# Mutating a minibinder against an LprI-like protein

The target is the lysozyme inhibitor LprI-like N-terminal domain-containing protein from Agrobacterium bohemicum.

Target sequence: MMILALVCPAGAANAQGVCGDAANQRAINECYGTLYKQADSQLQATYDSLRKKLTPEAATRLRDAQRAWVAYKENWCALQSSTVENGSMYPSVLAQCLTQLTNEQLERLTYQNTCVEDVDCWPKR

Starting binder: MLSSDSSADGLYIYVMIVIIRVRERKGPDATLEDAKEELSEQFSGLSESDLEDLKKALEYYFER

Modelled complex:
């Protein structure tokens, strides 16, 4: 639930989100960078667990789909952050976009990782 | 594969920024070595262990 690093509790006056209360922009950037690393690690772990459960054919399709999704995520978030790409906010804006997409993909893979007896479950060994 | 050293976790976003910028600058000619050189210049003050962790992350993300 709470993924905020709690670097500053004055969030009521700040509309910046979870890391927006950090002492300065550098600290904000590193806070969001940490959240991205955590989300990426969770997705990697879930992906690894799921591909071991899938039939070889489904695992191959997942690998190919995940590679395409990685490319999409990077290109989309480069576009989404382009208006600030030369400013001090750029790392935080980029990290938030990457984290959002990573959490959405994590949700999809998590469902399939625990999926049983549903028409939507991917083929498993 | 990546280290769980929390002191470097906040810097992973700069790995992605390096990749994006090198590819914008060089297009299809961008190489992993171009990106490693830029990363090393930006983080020359890090310990060898932390810099190596960031370089491993760079290798992982650059090739995906």
């Amino acid at each position: 639930m709470m993924i905020l690093a709690l670097v500053c509790p004055a969030g009521a006056a700040n509309a910046q989100g979870v890391c927006g209360d950090a002492a300065n922009q550098r600290a904000i950037n590193e806070c969001y960078g940490t959240l991205y690393k955590q989300a990426d690690s969770q997705l990697q772990a879930t992906y690894d667990s799921l591909r071991k459960k899938l039939t070889p054919e489904a695992a191959t399709r997942l690998r190919d789909a995940q590679r395409a999704w990685v490319a999409y995520k990077e290109n989309w978030c480069a576009l989404q952050s382009s208006t600030v790409e030369n400013g001090s906010m750029y790392p935080s804006v980029l990290a938030q976009c990457l984290t959002q997409l990573t959490n959405e993909q994590l949700e999809r893979l998590t469902y399939q990782n625990t999926c049983v007896e549903d028409v939507d479950c991917w083929p498993k060994r | 594969m990546l280290s769980s050293d929390s002191s470097a976790d906040g810097l992973y976003i700069y790995v992605m920024i390096v990749i994006i910028r090198v590819r914008e600058r060089k297009g299809p000619d961008a190489t992993l070595e171009d990106a490693k050189e830029e990363l090393s210049e930006q983080f020359s003050g890090l310990s060898e262990s932390d810099l190596e962790d960031l370089k491993k992350a760079l290798e992982y993300y650059f090739e995906r």

All structures and binding changes here are computer predictions, not measurements.

## The start of the binder's first helix

Step 1 is Gly10→Ser, at a binder glycine whose backbone hydrogen-bonds to target Thr34. The computed result is essentially unaltered binding, so the starting design remains the incumbent, the best design so far. Serine rests against target Glu30, while the hydrogen bond and binder Asp9's contact with Thr34 disappear. The gain and losses may roughly cancel.

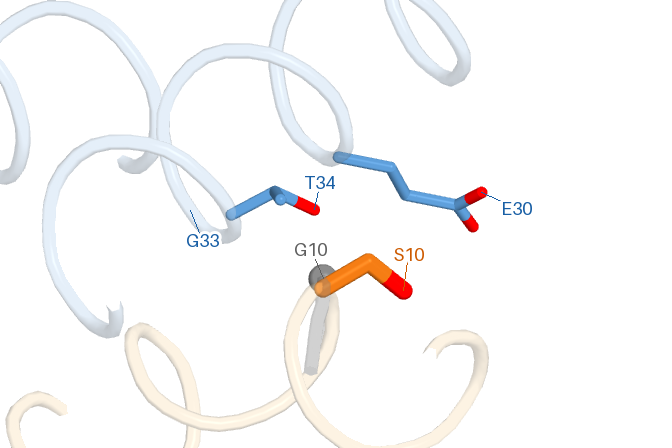
Gly10→Ser beside target Glu30, Gly33 and Thr34, with the old side chain gray, the new one orange and target residues blue. The close-ups each come from a single predicted structure, whose polar contacts are dashed; the description keeps to bonds found in a majority of the models.

Step 2 combines Gly10→Leu with Ile13→Val, whose isoleucine nestles among target Gly33, Pro91, Leu94 and Ala95. The pair is predicted to engage the target worse than the incumbent does, and is dropped. No reliable binding pose emerges. Leucine may crowd the interface or valine may underfill it, but the effects cannot be separated.

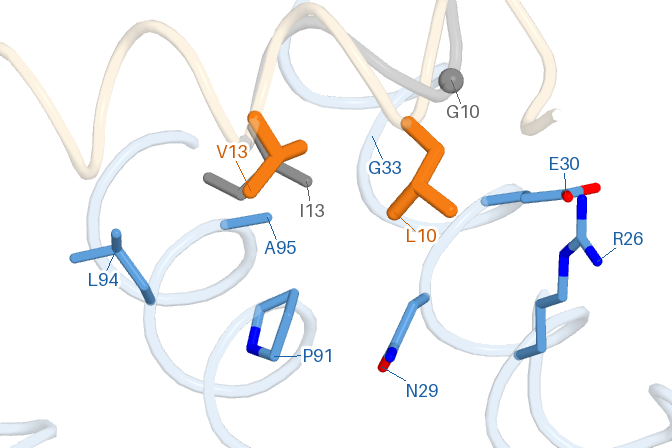
Gly10→Leu and Ile13→Val near target Glu30, Gly33, Pro91, Leu94 and Ala95.

Step 3, Asp9→Lys, reverses a charge lying against target Thr34 and Lys37. The modelled complex seems more loosely bound, and the incumbent stays. The binder shifts, and its new lysine only grazes Thr34, possibly because Lys37 repels it.

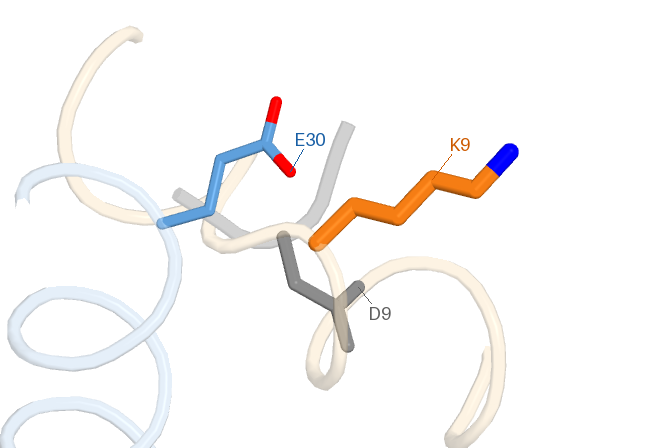
Asp9→Lys near target Glu30, with the old binder laid onto the new pose.

Step 4, Ile13→Tyr, alters the side chain seated among target Gly33, Pro91, Leu94 and Ala95. Binding is predicted to be far poorer, so isoleucine stays. The variant has no dependable pose, and a plausible explanation is that the aromatic ring cannot fit this compact, nonpolar site.

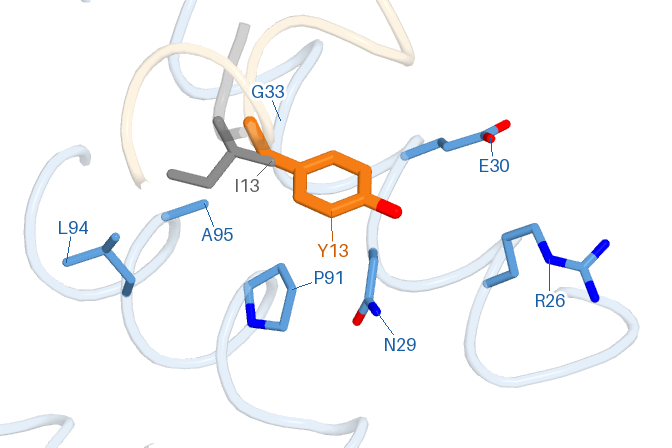
Ile13→Tyr with target Gly33, Pro91, Leu94 and Ala95.

## The middle of the helix and its flanks

Step 5 is Met16→Glu, where methionine touches target Tyr36, Glu74 and Leu98. The expected result is an improvement in binding, and this variant becomes the incumbent. Glutamate keeps contact with Tyr36 and Leu98 and adds a hydrogen bond to Tyr36. That bond may outweigh two unfavorable pairings of like charges: Glu16 near target Glu74, and binder Arg64 now near target Lys73.

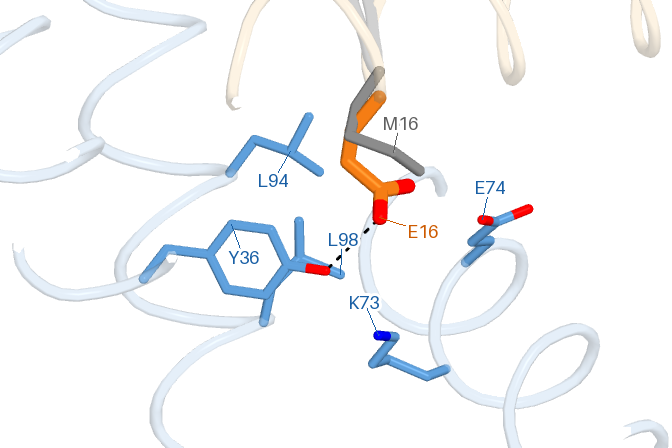
Met16→Glu among target Tyr36, Lys73, Glu74 and Leu98.

Step 6, Leu11→Arg, replaces a leucine resting on target Glu30. Weaker binding is computed, and the mutation is set aside. Despite their opposite charges, arginine only brushes Glu30, so it seems to give up packing without earning a salt bridge.

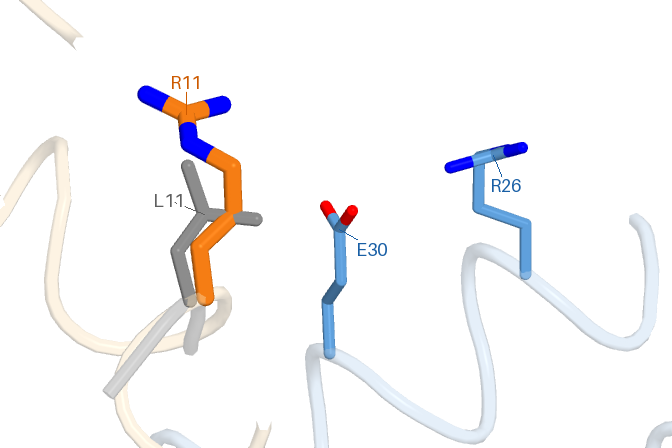
Leu11→Arg near target Arg26 and Glu30.

Step 7, Pro28→Arg, changes a binder loop residue with no lasting target contact. The variant is predicted to engage the target better and becomes the incumbent. Arginine makes no consistent contact either, so the contacts do not explain the gain.

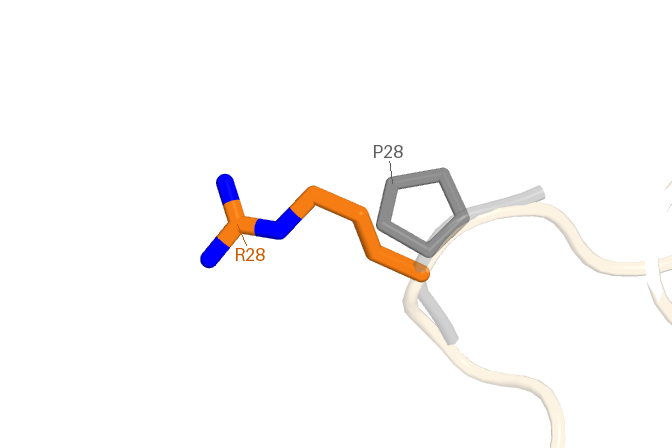
Pro28→Arg, with no target residue close enough to draw.

Step 8 pairs Met1→Glu, at a terminus that skims target Lys37, with Gly10→His, at the glycine bonded to target Thr34. The modelled complex seems less tightly bound, and neither is kept. Glu1 finds no stable partner, while His10 leans on target Glu30 and binder Leu11 loses its contact there. Binder Tyr60 gains a contact with target Gln44. Histidine may displace useful packing, though either mutation could be responsible.

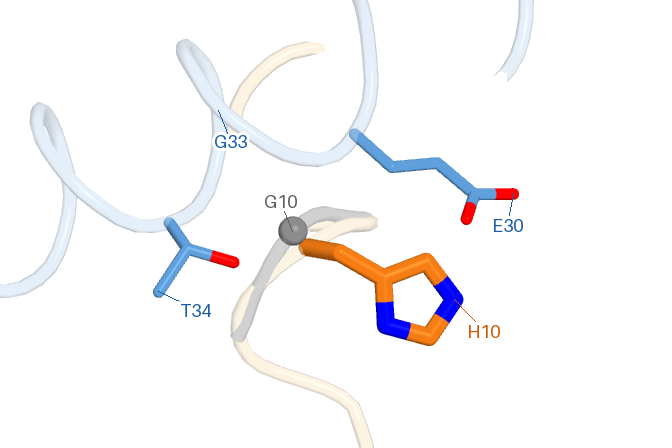
Gly10→His beside target Glu30, Gly33 and Thr34.

Step 9 revisits Leu11→Arg, at the leucine against target Glu30, now with Arg28 present. Binding is again predicted to be poorer, and the incumbent stands. Arginine still scarcely reaches Glu30, consistent with a cost from lost packing.

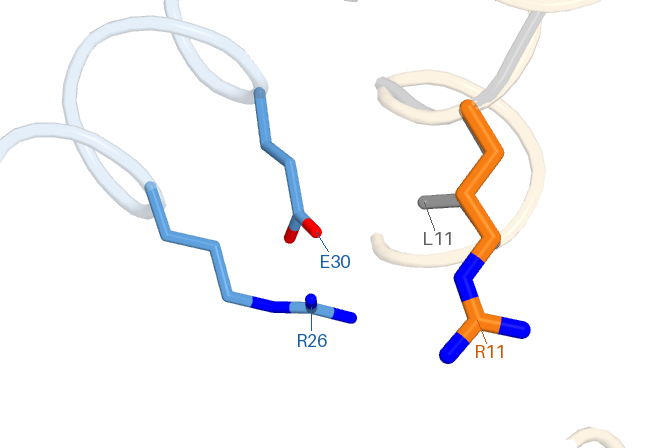
Leu11→Arg with target Arg26 and Glu30.

## The target's surface around Tyr36 and Leu94

Step 10 combines Asp9→Asn, against target Thr34 and Lys37, with Glu16→Tyr, at the residue hydrogen-bonded to target Tyr36. A large loss of binding is expected, and both are discarded. Asn9 only skims target Gly33, Thr34 and Lys37, whereas Tyr16 hydrogen-bonds to target Tyr36, Lys73 and Glu74. Extra hydrogen bonds evidently guarantee nothing. The loss of either negative charge, or the ring's bulk, could be to blame.

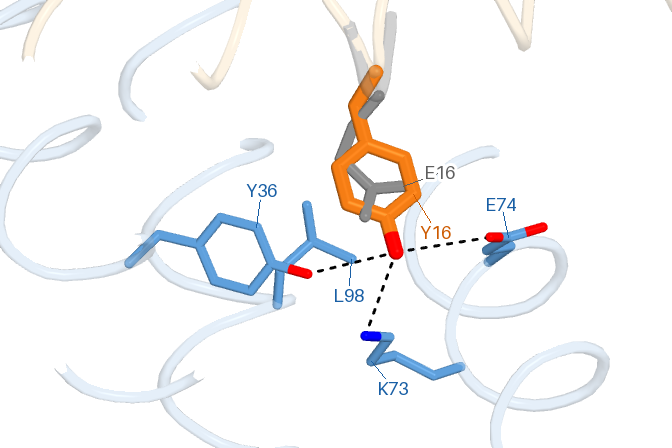
Glu16→Tyr among target Tyr36, Lys73, Glu74 and Leu98.

Step 11, Ile17→Trp, enlarges a side chain lying on target Tyr90, Pro91 and Leu94. Computed binding is much weaker, so isoleucine remains. Tryptophan still meets Tyr90 and Pro91 but loses Leu94, suggesting that its broad, rigid ring cannot settle where the branched isoleucine does.

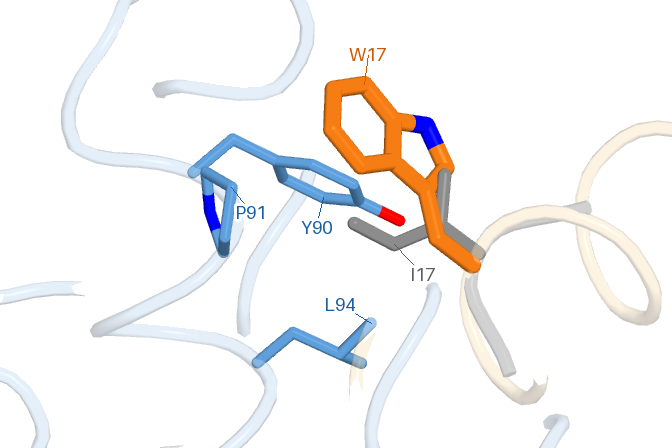
Ile17→Trp against target Tyr90, Pro91 and Leu94.

Step 12 makes Tyr14→Arg and Arg64→Gln. The tyrosine rests on target Pro91, and the C-terminal arginine forms a salt bridge with target Asp40 while lying near target Lys73. The target is predicted to be engaged far worse, and the incumbent holds. No trustworthy pose is found. Losing the ring against proline, the salt bridge, or both could account for this.

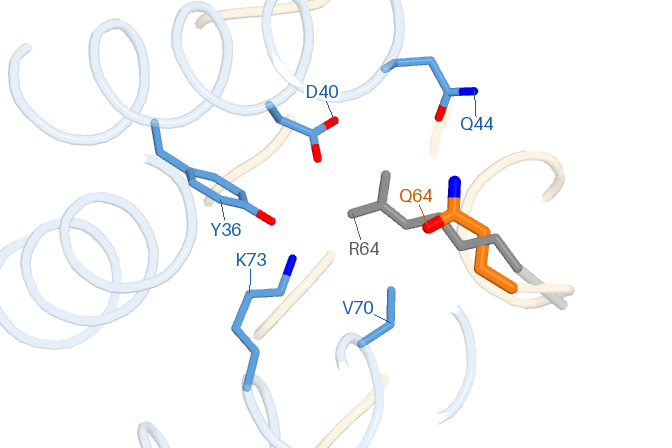
Arg64→Gln near target Asp40, Gln44 and Lys73, with the variant laid onto the earlier design's pose.

Step 13, Ile13→Met, returns to the site formed by target Gly33, Pro91, Leu94 and Ala95. The modelled complex seems far more loosely bound, and the mutation is dropped. Methionine reaches target Tyr36 and Leu98 but leaves Pro91, and binder Ile20 picks up target Glu74. Together with the tyrosine result, this suggests that the site selects for isoleucine's shape as well as its hydrophobicity.

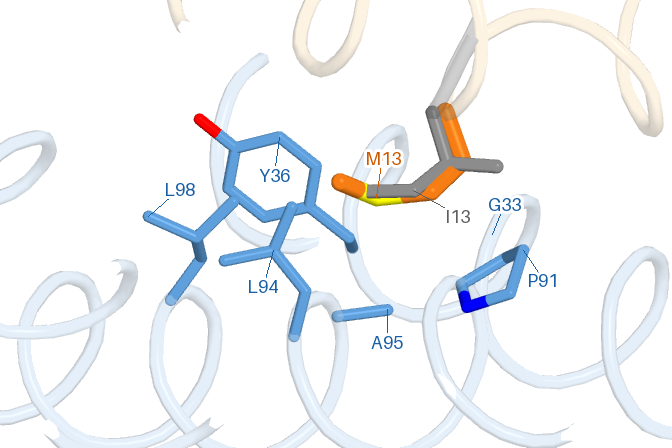
Ile13→Met among target Gly33, Tyr36, Pro91, Leu94, Ala95 and Leu98.

Step 14, Glu16→Lys, flips the charge of a residue that bonds to target Tyr36, touches Leu98 and lies near Glu74. Binding is likely to be far poorer, according to the prediction, and glutamate stays. Lysine forms a salt bridge with Glu74 but gives up the Tyr36 hydrogen bond and the Leu98 contact, while binder Ile20 loses target Ala78. The bridge apparently cannot repay those losses.

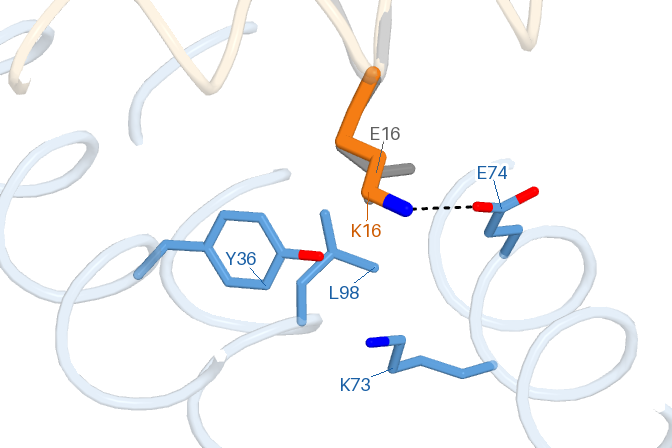
Glu16→Lys with target Tyr36, Lys73, Glu74 and Leu98.

Step 15, Glu16→Leu, puts a nonpolar side chain in place of that same partner of target Tyr36 and Leu98. A large loss of binding is expected, leaving the incumbent unchanged. Leucine touches only Tyr36, and binder Arg23 loses its salt bridge with target Glu74. Position 16 seems to need both reach toward Leu98 and a suitable polar tip.

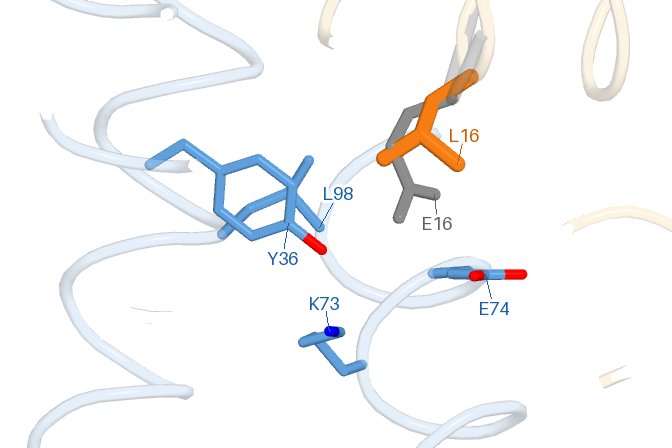
Glu16→Leu with target Tyr36, Lys73, Glu74 and Leu98.

## The edges of the first helix

Step 16 combines Leu11→Arg, at the leucine on target Glu30, with Lys26→Glu, at a residue with no regular target contact. Tighter binding is computed, and the pair enters the incumbent. Arg11 still only grazes Glu30, and Glu26 has no steady partner on the target. Elsewhere, binder Tyr12 gains target Tyr36, and Glu16 gains a salt bridge with target Lys73 and packing against Glu74. Binder Tyr60 and Tyr61 lose hydrogen bonds to target Gln44 and Asp40, respectively.

Since Leu11→Arg alone is unfavorable, Lys26→Glu appears to tip the balance, perhaps by indirectly adjusting the fit. It is never tested alone, so it may depend on Arg11.

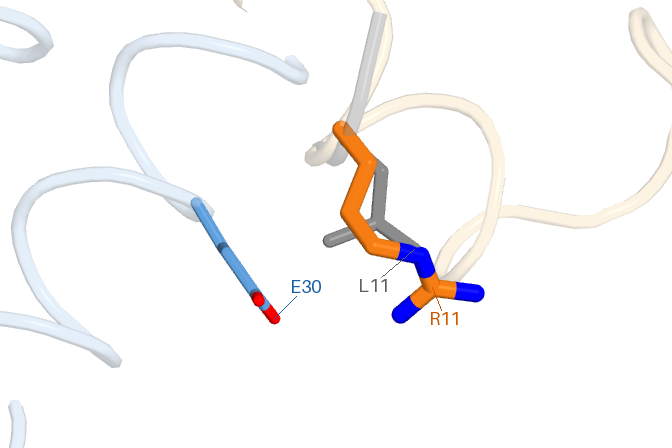
Leu11→Arg beside target Glu30.

## What the target wants

The best design overall carries Leu11→Arg, Met16→Glu, Lys26→Glu and Pro28→Arg. It is predicted to bind far better than the starting design, with a confidently modelled interface.

Final binder: MLSSDSSADGRYIYVEIVIIRVREREGRDATLEDAKEELSEQFSGLSESDLEDLKKALEYYFER

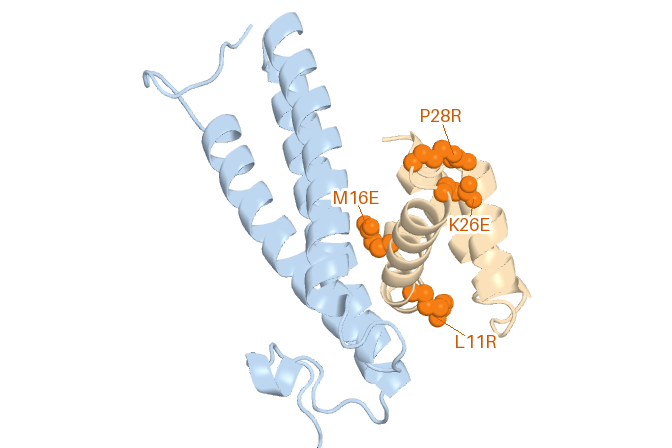
The final complex, with the target pale blue, the binder pale orange and side chains that differ from the start as orange spheres.

The predictions favor a binder helix with branched, nonpolar side chains against the target's Pro91 and Leu94. Binder Ile13 and Ile17 supply them, flanked by Tyr14 on Pro91 and Ile20 on Leu94. At position 16 they favor glutamate, which hydrogen-bonds to target Tyr36, touches Leu98 and, in the final design, pairs with Lys73.

Around this core, the favored design keeps an acidic Asp9 by target Lys37 and a small residue, glycine or serine, at position 10. Binder Arg23 and Arg64 form salt bridges with target Glu74 and Asp40, and Tyr61 hydrogen-bonds to Glu74, though none of these three is tested alone.

The predictions disfavor tyrosine or methionine at binder position 13, tryptophan at 17, lysine at 9, lysine or leucine at 16, and arginine at 11 without Glu26. A nearby opposite charge on the target is not reason enough for a mutation, especially when it costs existing packing.